Side chains at the interface of a nuclease minibinder

The starting design is a 68-residue minibinder that rests two helices against a nuclease from Cyanobacteriota, on a surface of loops and helical segments. All structures and binding effects described here come from computation, and none from measurement.

The target, possibly one domain of the full protein: MTESIATQLKQASKGLLFLSESDAPFEVISWQTQEQLTPTKLLELTEHPPDAPVELRTVDEFFAIATQEEDWHDEDERETVKRFQNLVSVLKQNLSQLQVYRVGSTDIDAYIVGVTPSGNWMGLSTQLVET

The starting binder: SEQAIRDFRERFRERFPLLLARLEEYRREQAGRLSEEEIDAYIRRRKRYFAALRRRSYKQLQAALAAQ

This is the structural model for those sequences.
Amino acid sequence: MTESIATQLKQASKGLLFLSESDAPFEVISWQTQEQLTPTKLLELTEHPPDAPVELRTVDEFFAIATQEEDWHDEDERETVKRFQNLVSVLKQNLSQLQVYRVGSTDIDAYIVGVTPSGNWMGLSTQLVET
Amino acid sequence: SEQAIRDFRERFRERFPLLLARLEEYRREQAGRLSEEEIDAYIRRRKRYFAALRRRSYKQLQAALAAQ
């Protein structure tokens, strides 16, 4: 019996905080739609204004810094990097068509989403602050 | 304690030149492969991330000291 994708994402992201100018946890999201995802549809699904700014990133771009080991990291920081590397691996192993939507300008809602084998959109959300 | 705060300050003071050296290496590696704008944007993100990491680590230190 394979754990559900939602359970795998929950376990992989548990206790992780996405670091920007703020710290924010991840939430698992699951949308009951098989339609192609567009910025317009994303804004509808997330109840943002239809004119909210939207930017797209790849998963690798979004997680580039969080997954980068540095020589000066301590043990806890290195463990966190490994957890982010695992989170990206879990996303890529379970979801196709991975996309990252960034909604907003200074206070940003980020949606890391892809398509399950059954054709539904699922993933993670988090929040960032960038000034 | 004052010693814990001094150790924290020294740790991050020593880390910053290492970050700068890595970023200079990154610029050399990506020259001609990425635009200067893309390189500058990544470098800016890395510096902001370092500052954010220092702030998070200091908050964690303060919380640990307050719990003693």
């Amino acid at each position: 019996m394979t754990e559900s994708i939602a359970t795998q994402l929950k376990q992989a992201s548990k206790g992780l905080l996405f670091l920007s100018e703020s710290d924010a946890p991840f939430e698992v999201i699951s949308w009951q739609t098989q339609e192609q995802l567009t910025p317009t549809k994303l804004l509808e699904l997330t109840e943002h204004p239809p004119d909210a700014p939207v930017e797209l990133r790849t998963v690798d771009e979004f997680f580039a810094i969080a997954t980068q080991e540095e020589d000066w990291h301590d043990e806890d920081e290195r463990e966190t990097v490994k957890r982010f590397q695992n989170l990206v691996s879990v996303l890529k192993q379970n979801l196709s068509q991975l996309q990252v939507y960034r909604v907003g300008s200074t206070d940003i809602d980020a949606y890391i989403v892809g398509v399950t084998p059954s054709g539904n959109w699922m993933g993670l959300s988090t929040q960032l602050v960038e000034t | 304690s004052e010693q814990a705060i001094r150790d924290f300050r020294e740790r991050f003071r020593e880390r910053f030149p290492l970050l700068l050296a890595r970023l200079e290496e990154y610029r050399r590696e990506q020259a001609g492969r990425l635009s200067e704008e893309e390189i500058d944007a990544y470098i800016r993100r890395r510096k902001r991330y370092f500052a954010a990491l220092r702030r998070r680590s200091y908050k964690q230190l303060q919380a640990a000291l307050a719990a003693q």

From the binder's first helix, Arg15 and Leu18 lie against target Trp72, and Arg15 also pairs with target Asp74 and Glu77. The second helix runs across target Ile65, Trp72 and Leu19, while its arginines form salt bridges with target Glu70, Glu21 and Asp23. Both chains have a leucine at position 19, so keep the two apart. Each candidate makes one or more swaps in the reference, the best design so far, and is compared with it.

What happens with p.Arg55Val, in the binder's second helix?

Prediction: Binding is expected to be much weaker. Binder Arg55 only grazes target Ser20 and Glu21, yet the valine variant cannot be placed reliably on the target. Such light contacts do not explain the loss, though valine's poor fit to helices may contribute.

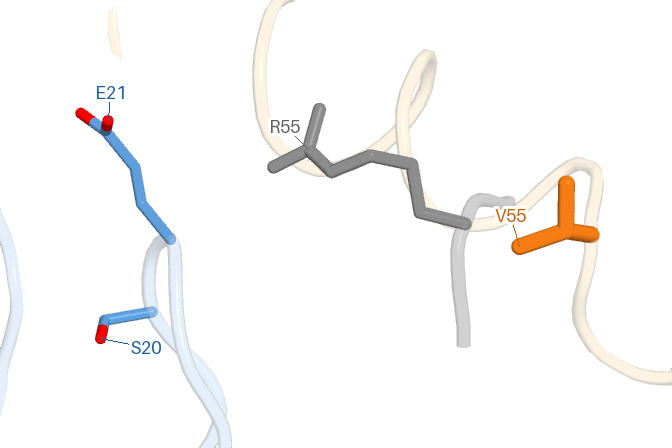
The p.Arg55Val variant overlaid on the reference pose, with the old side chain gray, the new one orange, and target Ser20 and Glu21 blue. Here and below, any dashes link polar atoms that lie close in one sampled model; a bond that most other predictions lack is treated as absent in the text.

How does p.Leu19Met, in the binder's first helix, compare with the start?

Prediction: It brings a large predicted gain and becomes the reference. Where leucine only brushes target Trp72, methionine settles against it, probably because a longer, flexible, unbranched chain reaches the indole ring more easily. Binder Tyr49 also gains contact with Trp72 and a hydrogen bond to target His73, and binder Arg46 now leans on target Glu70. Binder Arg48 gives up its hydrogen bond to the backbone of target Thr131.

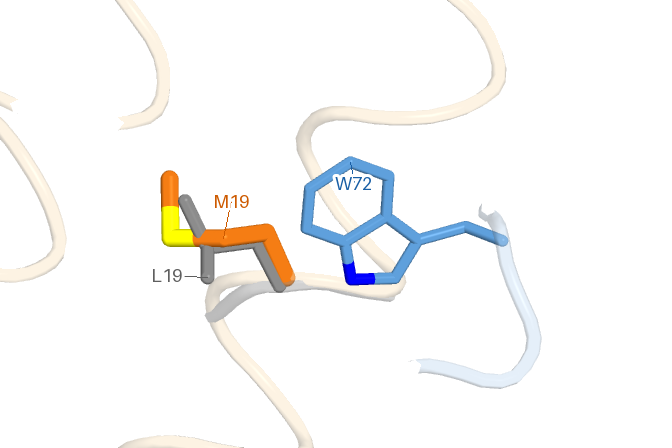
The p.Leu19Met swap beside target Trp72.

What follows when p.Arg56Phe puts an aromatic ring in the second helix?

Prediction: Modelled binding is far weaker. Binder Arg56 forms a salt bridge with target Asp23, donates a hydrogen bond to the backbone of target Leu17 and lies along target Leu19. With phenylalanine, no dependable binding mode emerges. A ring might cover the leucine, but it can supply neither polar interaction, which is the likely cost.

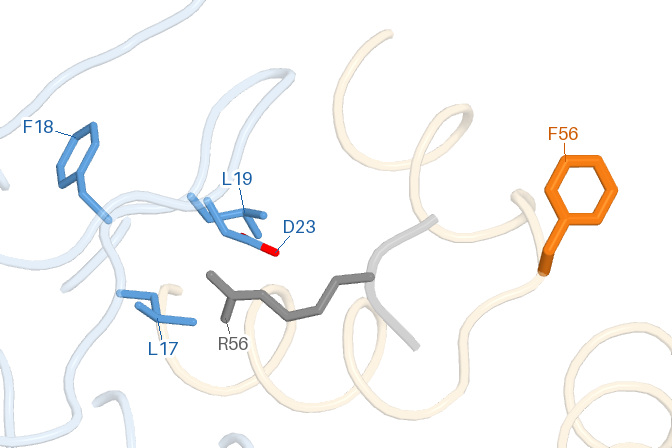
The p.Arg56Phe variant overlaid on the reference pose near target Leu17, Phe18, Leu19 and Asp23.

And in the first helix, what does p.Arg15Trp do?

Prediction: This swap is expected to hurt badly. Binder Arg15 rests on target Trp72, hydrogen-bonds to its backbone and pairs with target Asp74 and Glu77. The variant's position on the target is uncertain. Tryptophan offers plenty of surface, but presumably that cannot replace a positive charge beside these acids.

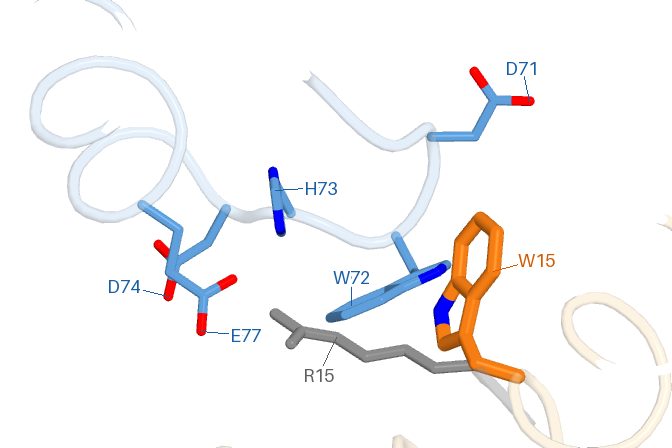
The p.Arg15Trp swap with target Trp72, His73, Asp74 and Glu77.

What would you expect from p.Leu18Gln/p.Ala52Met, one swap in each helix?

Prediction: The pair gives a large predicted loss. In the reference, binder Leu18 touches target Trp72 and binder Ala52 sits against target Leu19; the candidate finds no convincing fit. Glutamine makes a greasy contact polar, and methionine may crowd a space suited to alanine. Either or both could be responsible.

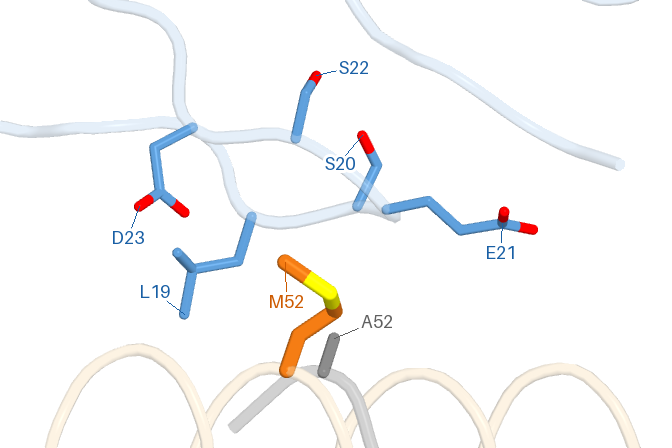
The p.Ala52Met swap beside the target stretch from Leu19 to Asp23.

How does the second helix respond to p.Arg46His?

Prediction: Computed binding is about the same, and the reference stays. Binder Arg46 contacts target Ile65, Gln68 and Glu70, forming a salt bridge with the glutamate. Histidine keeps only the Ile65 contact. This suggests that the bridge adds little, as is common when water competes for charged groups.

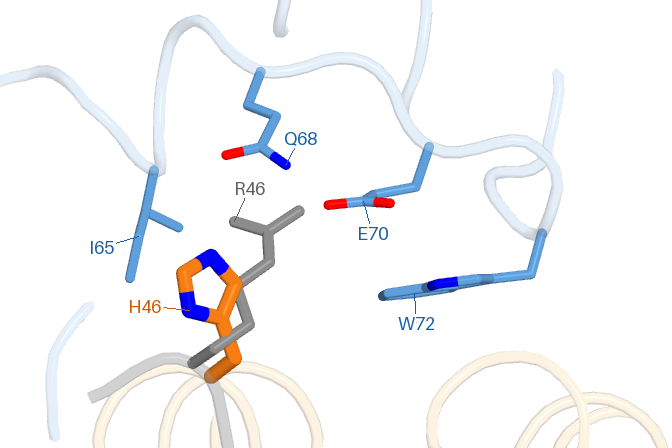
The p.Arg46His swap with target Ile65, Gln68, Glu70 and Trp72.

What about an acid at the same position, p.Arg46Asp?

Prediction: Here predicted binding is much weaker. The arginine's partner is target Glu70, so aspartate would bring like charges together, and the complex no longer takes a well-defined shape. A position that can spare its positive charge may still be unable to accept a negative one.

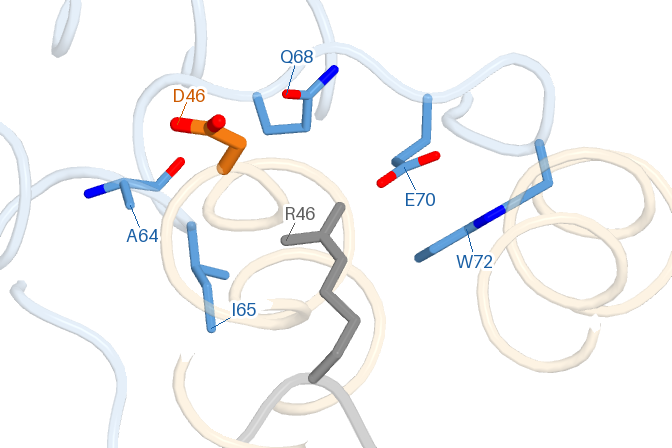
The p.Arg46Asp variant overlaid on the reference pose near target Ile65, Gln68 and Glu70.

Where does p.Leu18Asn, in the first helix, leave the design?

Prediction: It is expected to hurt. Asparagine still touches target Trp72, as leucine does, and binder Arg48 regains its hydrogen bond to the backbone of target Thr131. The difference probably lies in the quality of the contact, since a small polar amide is a poorer partner for an indole than a hydrocarbon is.

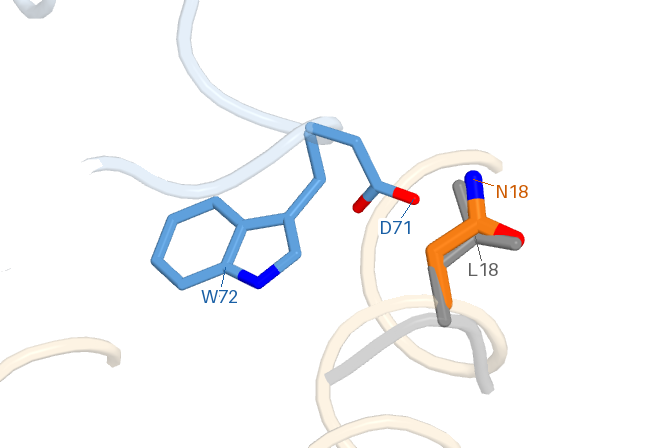
The p.Leu18Asn swap beside target Asp71 and Trp72.

What comes of p.Arg46Val/p.Lys59Arg, both in the second helix?

Prediction: Modelled binding is stronger, and both swaps are carried forward. Binder Val46 loses the bridge to target Glu70 and only skims target Ile65 and Trp72. Binder Arg59 pairs with target Asp23, whereas the lysine has no lasting partner. Elsewhere, binder Tyr42 meets Ile65, while binder Arg15 and Leu53 no longer press against Trp72. The new salt bridge is a plausible source of the gain, but neither swap is tested alone, so the credit belongs to the pair.

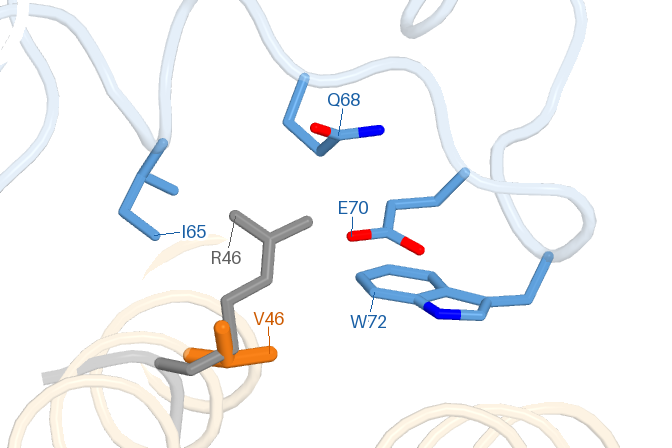
The p.Arg46Val swap with target Ile65, Gln68, Glu70 and Trp72.

On this new reference, how does the neighbouring swap p.Arg45Leu fare?

Prediction: The predicted loss is large. Leucine keeps the arginine's contact with target Ile65 but cannot make its hydrogen bond to the backbone of target Glu61. Binder Tyr49 also lets go of target Trp72 and His73, and binder Ala52 leaves target Leu19. New contacts, from binder Leu53 to Trp72 and from binder Arg55 to the backbone of target Ser20, do not compensate. Arg45 may help set the position of the whole helix.

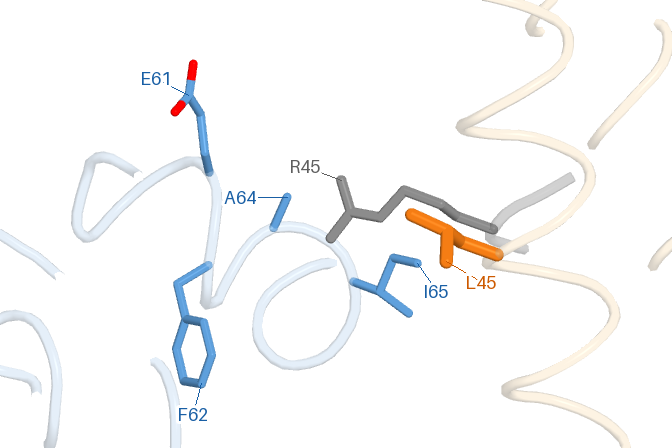
The p.Arg45Leu swap with target Glu61, Phe62, Ala64 and Ile65.

What is the effect of p.Phe50Glu/p.Ala52Val, midway along the second helix?

Prediction: Together they are expected to hurt severely. Binder Phe50 lies against target Trp72 and binder Ala52 against target Leu19, but the candidate has no trustworthy placement. Burying a carboxylate is costly, and branched valine needs more room than alanine. Both explanations are reasonable, and this pair cannot separate them.

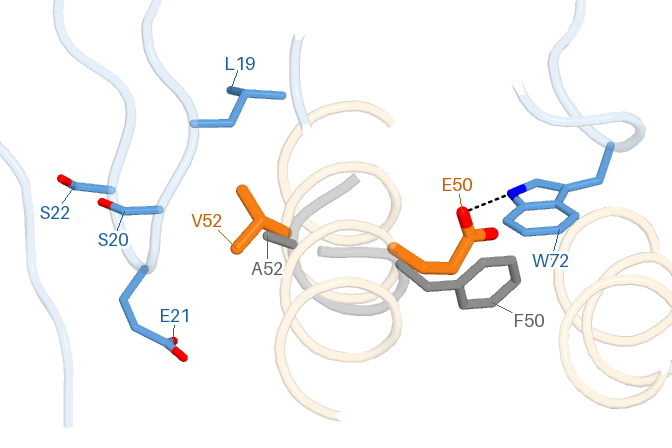
The p.Phe50Glu/p.Ala52Val swaps with target Leu19, Ser20, Glu21, Ser22 and Trp72.

Which way does p.Met19Ile/p.Arg45His, spanning both helices, move the design?

Prediction: Binding is predicted to weaken sharply. Binder Met19 meets target Trp72 in the reference, and binder Arg45 holds target Ile65 and the Glu61 backbone. The variant's arrangement is too uncertain to assign new contacts. Each replacement has less reach than the residue it displaces, which may matter, though the loss cannot be pinned on either.

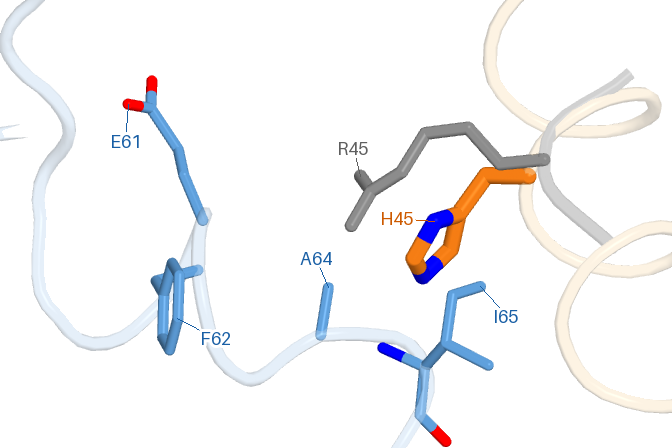
The p.Arg45His swap, overlaid on the reference pose, near target Glu61, Phe62, Ala64 and Ile65.

What happens when p.Arg11Lys trades one positive residue for another in the first helix?

Prediction: The swap is expected to help, and it joins the reference. Binder Arg11 has no consistent contact with the target, whereas lysine forms a salt bridge with target Asp74. Binder Arg15 and Leu53 also settle back against target Trp72. Since the charge is unchanged, lysine's length and compact tip probably suit the local geometry better.

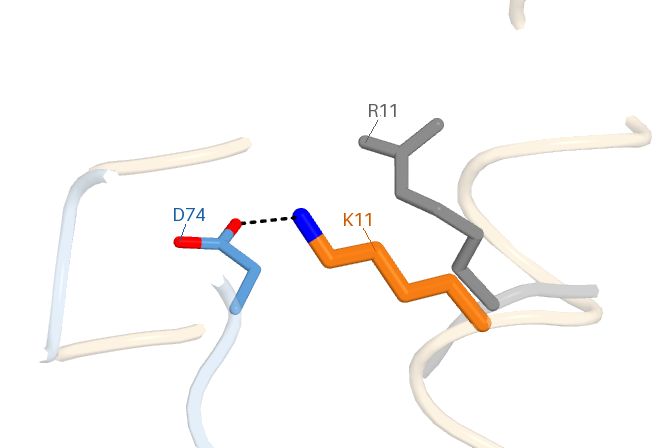
The p.Arg11Lys swap beside target Asp74.

How do two small polar residues, p.Arg45Asn/p.Tyr49Ser, behave in the second helix?

Prediction: They produce a large predicted loss. Binder Tyr49 spans target Leu19, Ile65 and Trp72 and hydrogen-bonds to target His73, while serine scarcely reaches Leu19 and Ile65. Binder Asn45 likewise only grazes Ile65 and lacks the arginine's bond to the backbone of target Glu61. The pair seems to hollow out the middle of the interface, with each swap's share unknown.

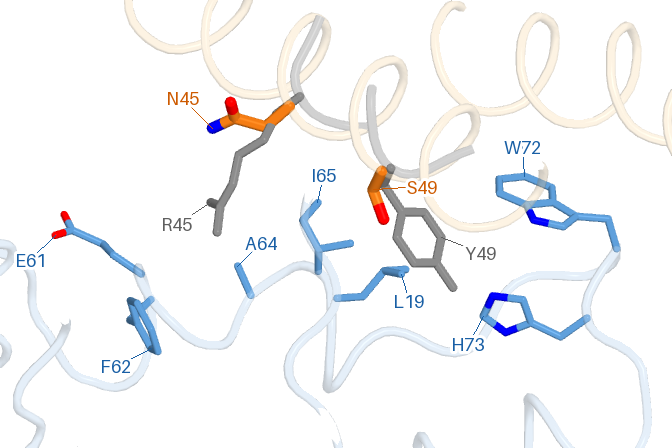
The p.Arg45Asn/p.Tyr49Ser swaps with target Leu19, Glu61, Ile65, Trp72 and His73.

What does reversing a charge with p.Lys11Asp do?

Prediction: Computed binding is weaker. The lysine's bridge to target Asp74 disappears, and aspartate finds no regular partner. Farther away, binder Tyr49 loses target Trp72 and His73, and binder Arg56 loses its hydrogen bond to the backbone of target Leu17. A change at one edge apparently alters how the rest is seated.

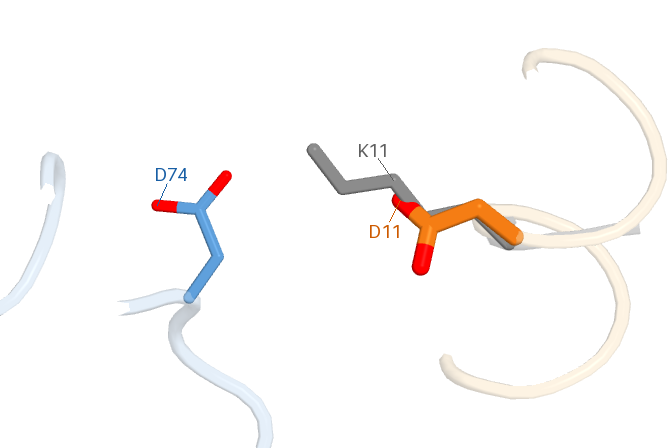
The p.Lys11Asp swap beside target Asp74.

What about p.Met19Arg, which exchanges one long side chain for another in the first helix?

Prediction: Expect a steep loss in modelled binding. Binder Met19 nestles against target Trp72, and with arginine there is no clear bound arrangement. Length alone seems insufficient: the site probably needs a nonpolar tip that can be shielded from water at little cost.

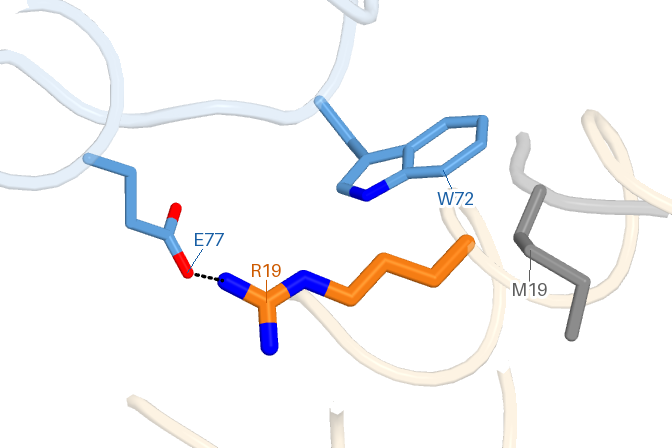
The p.Met19Arg swap with target Trp72 and Glu77.

One helical turn away, how does p.Arg15Asn turn out?

Prediction: It is expected to hurt greatly. Asparagine is short and neutral, so it cannot reproduce the arginine's bridges to target Asp74 and Glu77 and may not reach target Trp72. The variant cannot be positioned with any assurance. Since bulky tryptophan also fares poorly here, the likely requirement is reach combined with positive charge.

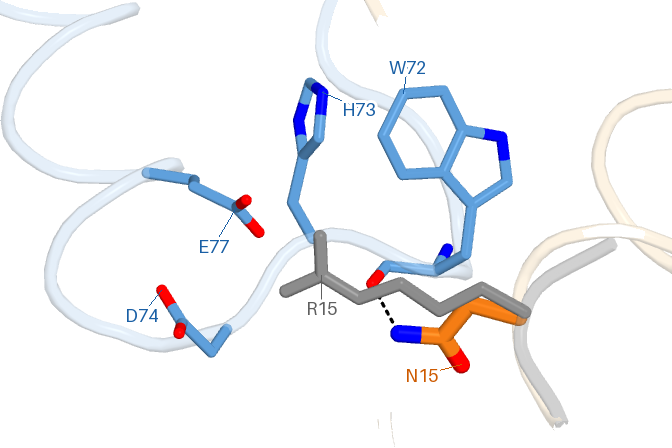
The p.Arg15Asn swap with target Trp72, His73, Asp74 and Glu77.

What would you expect of a longer acid at binder position 11, p.Lys11Glu?

Prediction: Binding is computed to be far weaker than in the reference. Lysine pairs with target Asp74, whereas glutamate puts a negative charge close to it. Binder Leu18 and Tyr49 come off target Trp72, and Tyr49 loses target His73, although binder Arg55 gains a hydrogen bond to the backbone of target Ser20. Glutamate may cost more than aspartate because its extra length carries the charge nearer to Asp74.

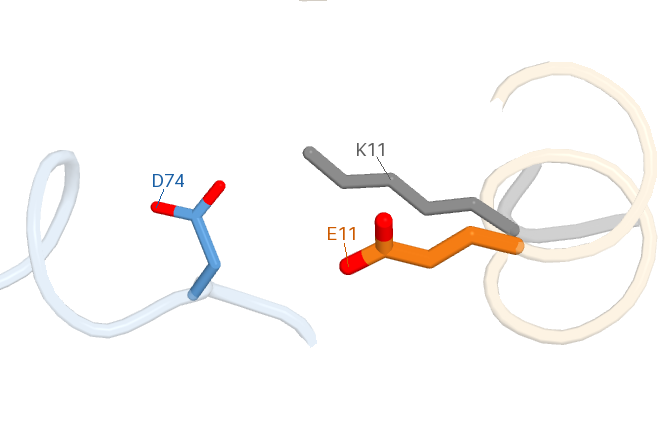
The p.Lys11Glu swap beside target Asp74.

How does p.Arg48Asn/p.Arg56Phe, replacing two second-helix arginines, compare?

Prediction: The result is a large predicted loss. Binder Arg48 makes only glancing contact with target Thr131, while binder Arg56 engages target Leu17, Leu19 and Asp23. The candidate has no reliable fit. Because p.Arg56Phe alone is very damaging in an earlier reference, it is probably sufficient here, and the effect of p.Arg48Asn remains unknown.

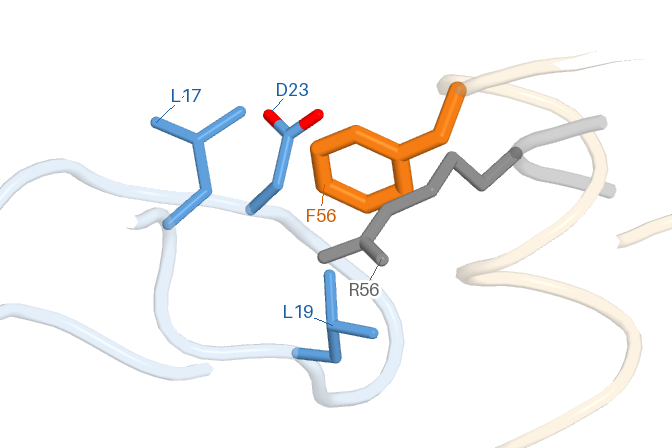
The p.Arg56Phe swap with target Leu17, Leu19 and Asp23.

The best design of the series carries p.Arg11Lys/p.Leu19Met/p.Arg46Val/p.Lys59Arg. Its predicted binding is far stronger than that of the start, and its interface is modelled with confidence.

Its sequence: SEQAIRDFREKFRERFPLMLARLEEYRREQAGRLSEEEIDAYIRRVKRYFAALRRRSYRQLQAALAAQ

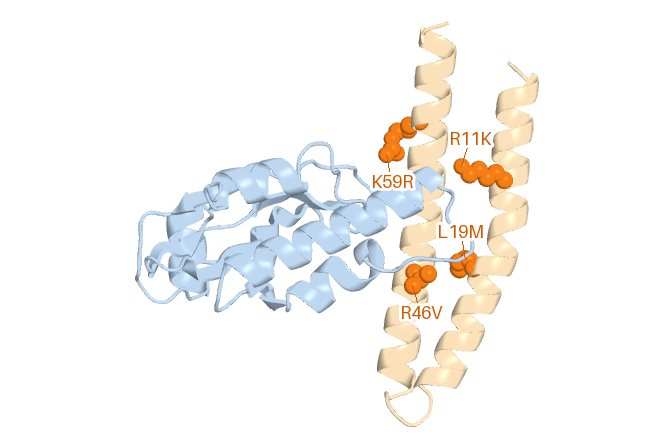
The whole final complex, with the target pale blue, the binder pale orange and the side chains that differ from the start as orange spheres.

So what does this target want from a binder? The predictions favor a nonpolar cradle for target Trp72, built from binder Leu18, Met19, Tyr49, Phe50 and Leu53, with flexible methionine preferred over leucine or arginine at position 19. Tyr49 links this cradle to target Leu19, Ile65 and His73, and small binder Ala52 fits against that same leucine. The evidence for binder positions 49, 50 and 52 comes only from contacts and paired swaps, and for 53 from contacts alone.

Around that core, the predictions favor long, positive side chains. Binder Lys11 and Arg15 face target Asp74, with Arg15 also reaching target Glu77, while binder Arg56 and Arg59 face target Asp23. Binder Arg15, Arg45 and Arg56 hydrogen-bond to the target's backbone, and arginine is preferred over valine at binder position 55 for reasons the contacts leave open. Position 46 is more forgiving, accepting histidine or, alongside Arg59, valine. What the predictions disfavor is an acid at binder position 11 or 46, a polar or charged replacement for Leu18 or Met19, and the exchange of a backbone-bonding arginine for a shorter or more hydrophobic residue.